Editing a nanobody against a Fulvivirga tRNA methyltransferase

The target was tRNA (guanosine(18)-2'-O)-methyltransferase from Fulvivirga.

Target sequence: MDRTSVRLLNFFAEYVTDHKKVLVEKVLSQRTRHLTLVLEDIYQPQNASAVVRTCEGFGLQDLHVIEGRHHYELNPRVVHGASKWIDIIKYSGRPNNTATCYNHLREKDYTILATSPESNGLSIYDVDVKDKIALVFGTEKYGITDYAKQHADGLVTIPMYGFTESYNISVSAAICTSILAQKLFTSDVKWELSNDEKLKLKLEWYRKVVHRSEILEKEFLKSLDED

Starting nanobody, numbered sequentially along the chain: EVQLQESGGGLVQAGGSLRLSCAASGRTSSIKRMGWFRQAPGKEREFVAEILWKDGSTYYADSVKGRFTISRDNAKNTVYLQMNSLKPEDTAVYYCAAFVWSRGPSRYWGQGTQVTVSS

Each structure and each effect reported here came from a computer prediction rather than a measurement.

1. The first step, Y to L at position 59 in the binder's CDR2, was predicted to boost binding. Tyrosine had lain against N103, R106 and E107 on a target helix and hydrogen-bonded to N103. Leucine kept only the packing with N103 and E107. The contacts did not explain the gain, though the smaller side chain may have fitted the helix more easily. This design became the running best.

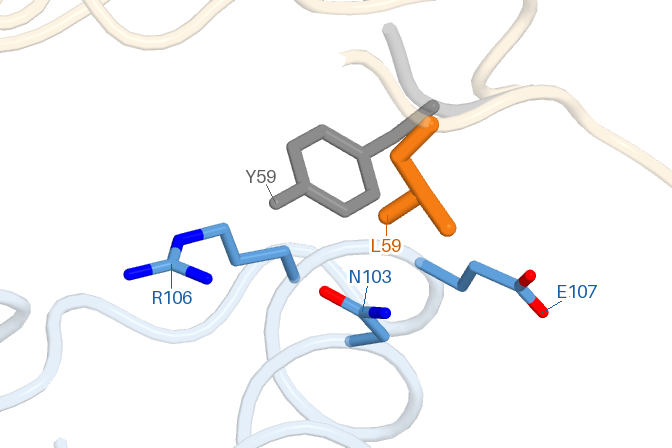
Y to L at position 59, with the old side chain gray, the new one orange, and target N103, R106 and E107 blue. The close-ups each come from a single predicted structure, whose polar contacts are dashed; a bond that most other predictions lack is treated as absent in the text.

2. With G to Q at position 104 in CDR3, predicted binding was weaker. Glycine had only grazed target L122, whereas glutamine packed against it and hydrogen-bonded to the backbone of target D128. Binder K32, P105 and R107 also gained contacts, so the loss had no evident cause at the interface. The edit was dropped.

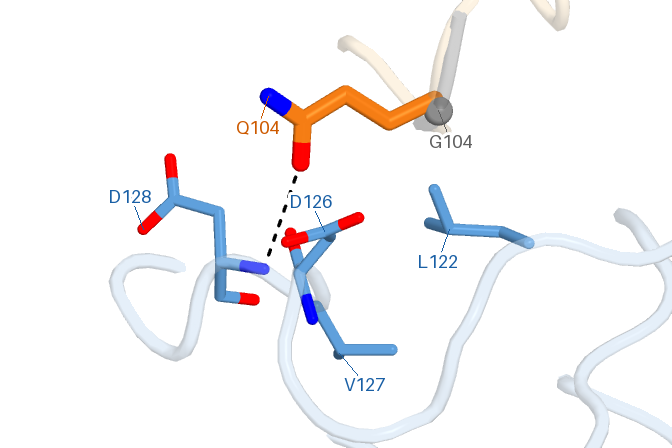
G to Q at position 104, beside target L122, D126, V127 and D128.

3. Combining R to G at position 33 in CDR1, E to D at position 50 in CDR2 and P to S at position 105 in CDR3 gave a large predicted loss. Binder R33 had formed a salt bridge with target D153, hydrogen-bonded to the backbone of target Y110 and rested against target R106. Binder E50 had paired with that same R106, perhaps easing the repulsion between the two arginines, while binder P105 had touched target T111. The variant could not be placed reliably on the target and was discarded, with no single edit identifiable as the cause.

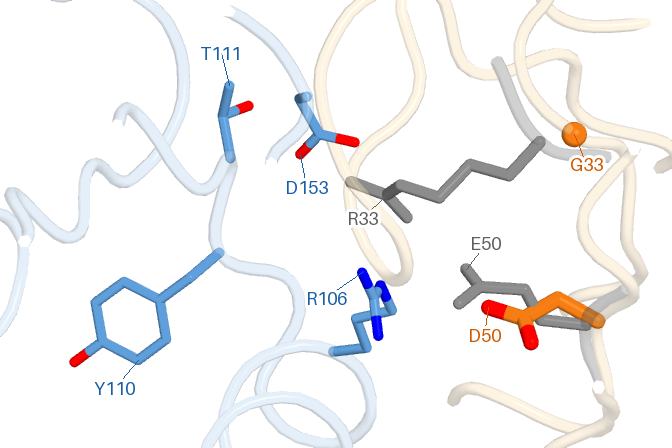
R to G at position 33 and E to D at position 50, overlaid on the earlier pose near target R106, Y110, T111 and D153.

4. The design ranked worse with K to S at position 54 and L to Y at position 59, both in CDR2, plus S to K at position 106 in CDR3. Binder position 54 lost a faint contact with target Q150, and neither residue at binder position 106 engaged the target steadily. The restored tyrosine lay against target N103 and R106. Binder E50 lost its salt bridge to that arginine, although two framework salt bridges appeared. The result agreed with the first step without isolating the tyrosine, and L59 stayed.

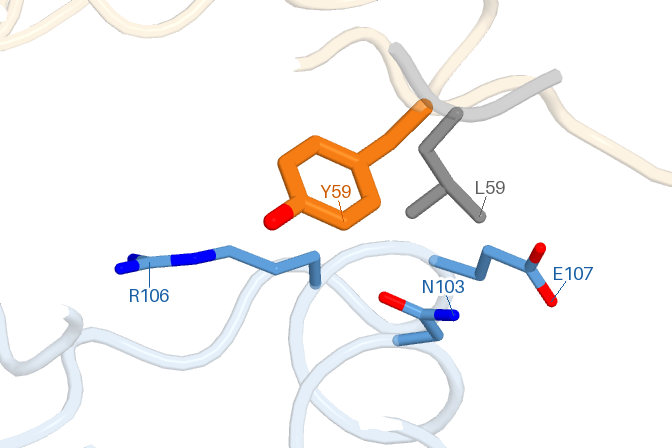
L to Y at position 59, with target N103, R106 and E107.

5. Changing W to Y at position 101 in CDR3 was predicted to diminish binding. Tryptophan had covered target L113, L122, D153 and G154. Tyrosine kept the last two and hydrogen-bonded to the backbone of target L155, but missed both leucines. The new bond apparently did not repay the lost hydrophobic packing in this design, so W101 remained.

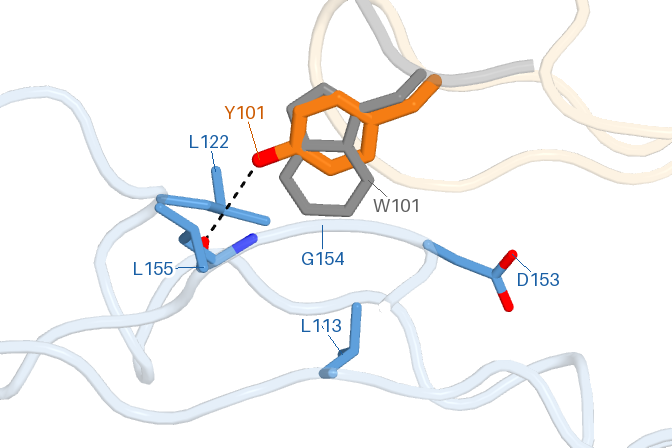
W to Y at position 101, among target L113, L122, D153, G154 and L155.

6. Predicted binding was far weaker after R to Y at position 33, and no dependable bound arrangement emerged. Tyrosine is large and can donate a hydrogen bond, but it is neutral and cannot replace arginine's salt bridge to target D153. Bulk alone seemed insufficient, and the edit was rejected.

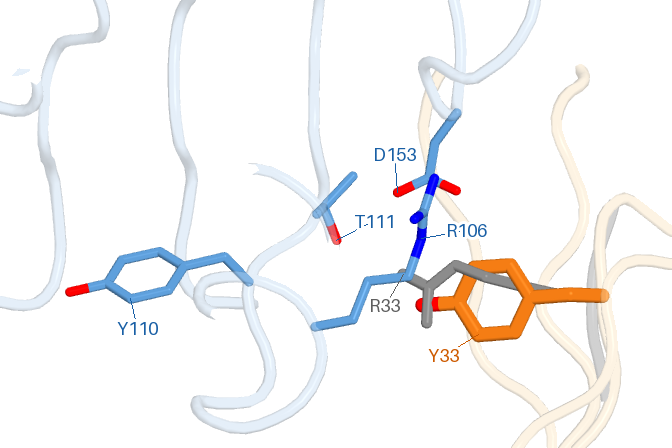
R to Y at position 33, overlaid on the earlier pose near target R106, Y110, T111 and D153.

7. The edit R to I at position 33 ranked far worse, again leaving the binder's placement uncertain. Isoleucine removed a positive charge from beside target R106, but its nonpolar side chain could bond with neither target D153 nor the backbone of target Y110. Those bonds probably outweighed the repulsion, and the binder kept R33.

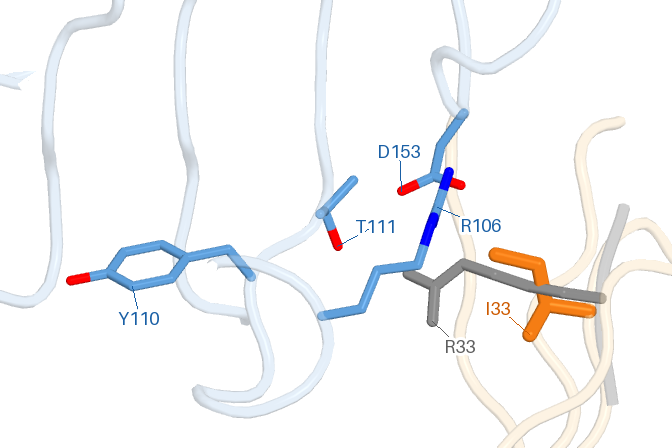
R to I at position 33, with target R106, Y110, T111 and D153.

8. Changing R to Y at position 107 in CDR3 brought a large predicted loss. The binder's arginine had formed a salt bridge with D109 in a target loop, and the variant had no trustworthy pose. This suggested a second charge pair that helped orient the nanobody, and the arginine was retained.

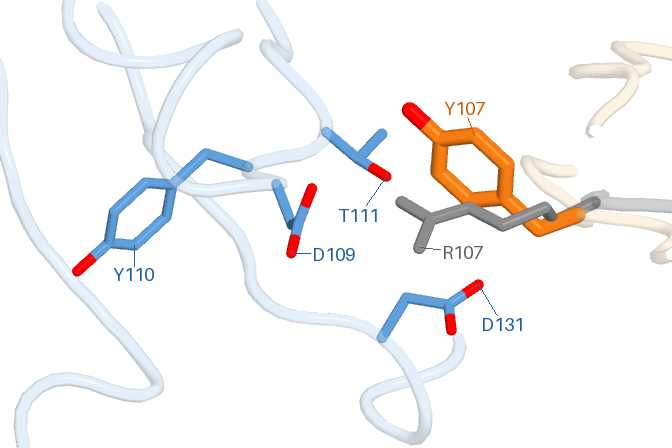
R to Y at position 107, near target D109, Y110, T111 and D131.

9. With W to H at position 101, the nanobody was predicted to bind far worse. The smaller, more polar ring lost target L113 and L122 and only brushed target D153 and G154. It thus preserved less packing than tyrosine had, which may explain the steeper drop despite new contacts from binder P105 and R107. The running best was unchanged.

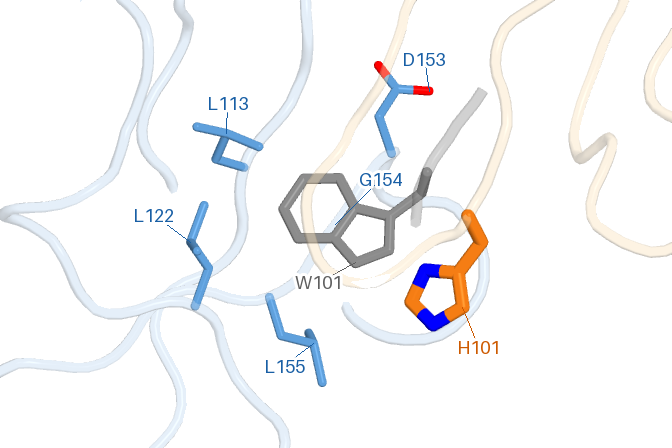
W to H at position 101, among target L113, L122, D153, G154 and L155.

10. The edit G to E at position 104 was predicted to diminish binding sharply. Glutamate packed against target L122 but lacked the backbone hydrogen bond that glutamine had made. Its negative charge may also have been repelled by target D126 and D128 nearby. It was not carried forward.

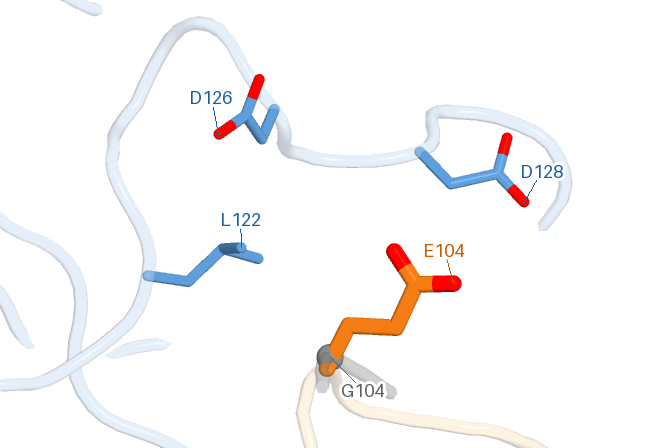
G to E at position 104, beside target L122, D126 and D128.

11. Together, L to H at position 59, F to K at position 99 in CDR3 and W to Y at position 101 gave a predicted gain. Histidine kept leucine's packing with target N103 and E107 and added a hydrogen bond to E107. Phenylalanine had made no consistent contact in the running best, whereas lysine lay along target T111 and D153, hydrogen-bonded to T111 and formed a salt bridge with target D131. Binder R107 also paired with D131, and binder Y101 made the same trade as in step 5. Since that trade had ranked worse alone, the other edits probably compensated, plausibly by offering polar partners to an acidic surface, but their shares could not be separated. All three entered the running best.

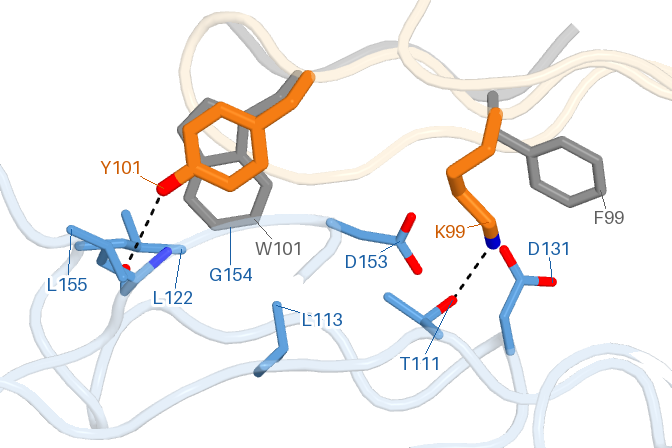
W to Y at position 101 and F to K at position 99, with target T111, L113, L122, D131, D153, G154 and L155.

12. On this background, G to Q at position 104 made predicted binding stronger. Where glycine had scarcely reached target L122, glutamine packed along the target loop at L122, V127 and D128 and hydrogen-bonded to the D128 backbone. Binder P105 gained a contact with target D153, while binder Y101 lost its contacts with target D153 and L155, and binder E50 lost its salt bridge. The same edit had ranked worse in step 2, so its value depended on the surrounding sequence. Perhaps the altered CDR3 let glutamine settle more fully against the loop. Q104 joined the running best.

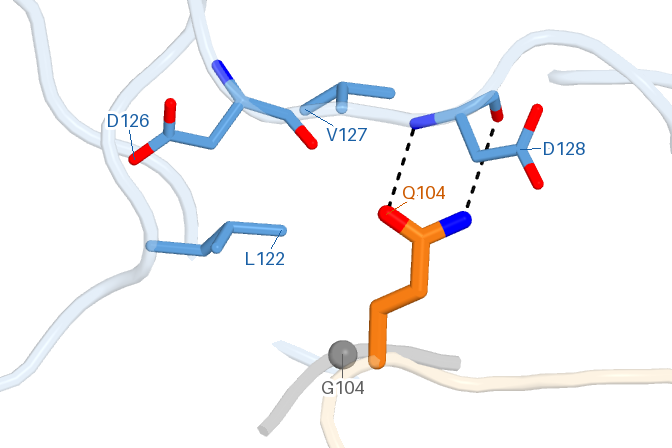
G to Q at position 104, with target L122, D126, V127 and D128.

13. A step combining K to S at position 54, H to Y at position 59 and Y to W at position 101 ranked worse. Serine gave up lysine's packing against target Q150, and tyrosine kept a hydrogen bond to target E107 but no longer packed against it. Tryptophan regained target L113, L122 and D153, yet binder Q104 lost L122 and binder P105 lost D153, as though these CDR3 residues competed for one surface. None of the edits was kept.

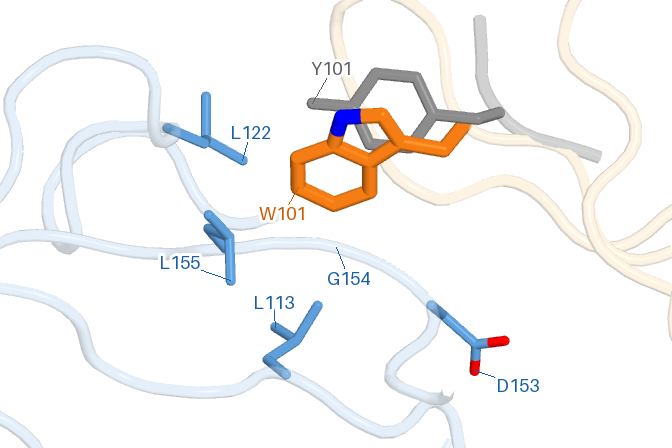
Y to W at position 101, among target L113, L122, D153, G154 and L155.

14. After R to H at position 33, L to A at position 52 in CDR2 and S to N at position 106, predicted binding was far weaker, with no reliable pose. Histidine, shorter and mostly neutral, was unlikely to sustain arginine's salt bridge to target D153. Leucine had rested against target R106, while serine had only skimmed target D131. The loss matched the other replacements of binder R33, although any of these edits could have contributed. All were discarded.

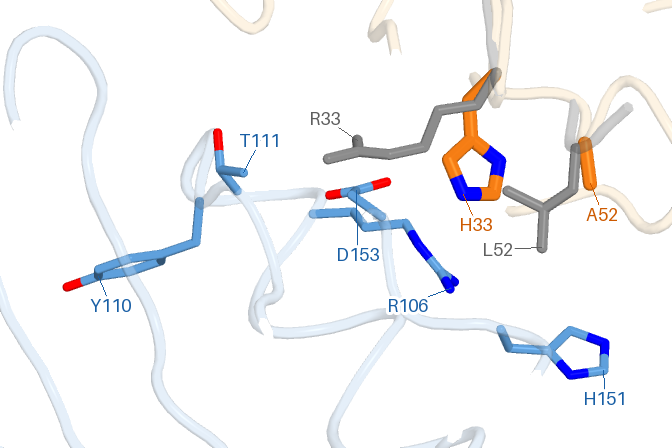
R to H at position 33 and L to A at position 52, overlaid on the earlier pose near target R106, Y110, T111, H151 and D153.

15. Three CDR3 edits, Y to W at position 101, R to S at position 103 and Q to Y at position 104, left predicted binding about the same. The contacts were similarly stable. Tryptophan packed only against target G154, serine grazed target L122 as arginine had, and tyrosine reproduced glutamine's loop packing and bond to the target D128 backbone. The larger rings seemed to add little, and the running best stood.

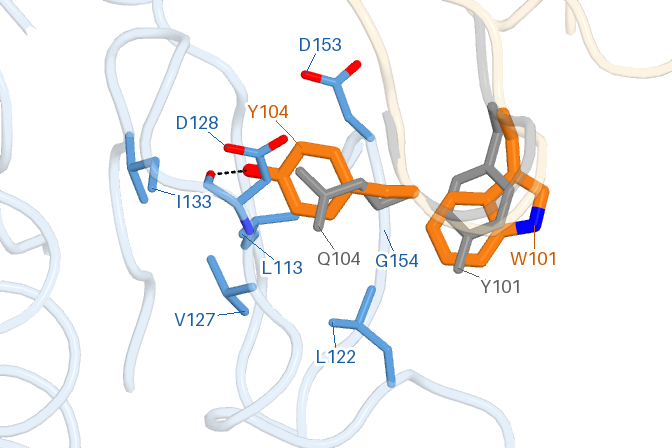
Q to Y at position 104 and Y to W at position 101, with target L113, L122, V127, D128, I133, D153 and G154.

16. On its own, H to Y at position 59 produced a large predicted loss. Tyrosine still touched target N103, but gave up histidine's packing and hydrogen bond with target E107 and bonded to target Y147 and H151 instead. The longer ring may have suited this spot poorly, consistent with tyrosine ranking lower in every comparison at this position. Histidine stayed.

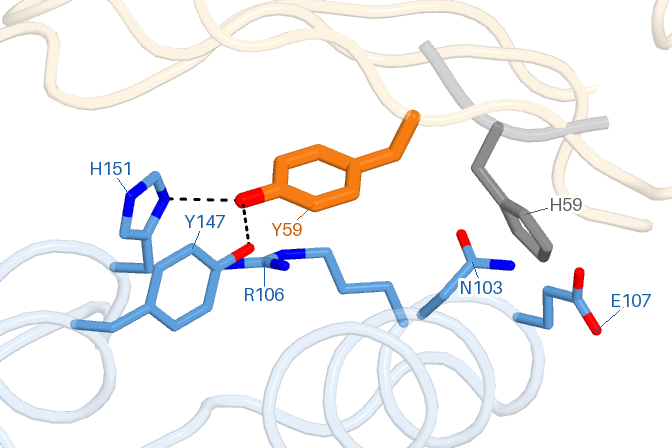
H to Y at position 59, near target N103, R106, E107, Y147 and H151.

17. With L to V at position 52, the design was predicted to bind far worse. Leucine had packed against target R106, whereas valine, one carbon smaller and branched nearer the backbone, held no lasting target contact. Reach therefore seemed to matter as well as hydrophobicity, and leucine was retained.

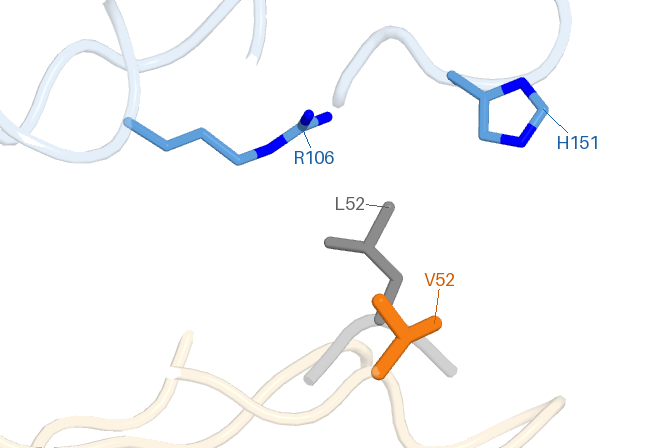
L to V at position 52, beside target R106 and H151.

The overall best was the design from step 12, which ranked far better than the start and had a confidently predicted interface. It carried Y to H at position 59, F to K at position 99, W to Y at position 101 and G to Q at position 104.

Final sequence: EVQLQESGGGLVQAGGSLRLSCAASGRTSSIKRMGWFRQAPGKEREFVAEILWKDGSTHYADSVKGRFTISRDNAKNTVYLQMNSLKPEDTAVYYCAAKVYSRQPSRYWGQGTQVTVSS

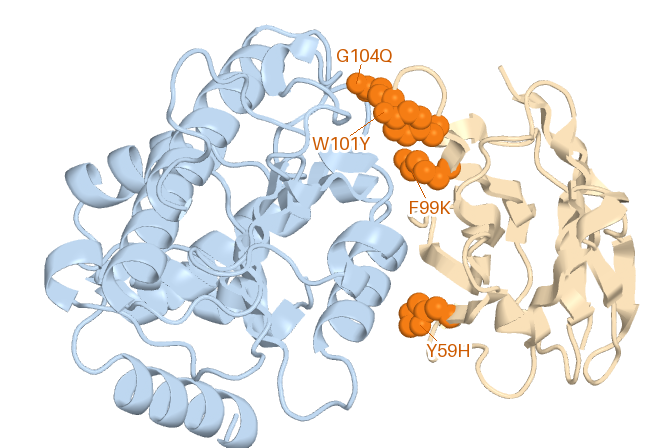
The whole final complex, with the target pale blue, the binder pale orange and the side chains that differ from the start as orange spheres.

Against this target, the predictions favored long, positive side chains facing the acidic loops: binder R33 with target D153, binder R107 with target D109 and, though it was never tested alone, binder K99 with target D131. Along the helix, they favored binder L52 reaching target R106, and a medium-sized residue at position 59, with histidine both packing against and bonding to target E107 in the best design.

In CDR3, the preferences depended on context. Position 101 called for a large aromatic ring, with tryptophan preferred early and tyrosine serving alongside binder H59 and K99. In that later setting, glutamine at position 104 suited the target loop at L122, V127 and D128, and tyrosine was tolerated as part of a combined edit. The predictions argued against replacing binder R33 or R107, shortening binder L52, or placing tyrosine at position 59, histidine at position 101 or glutamate at position 104.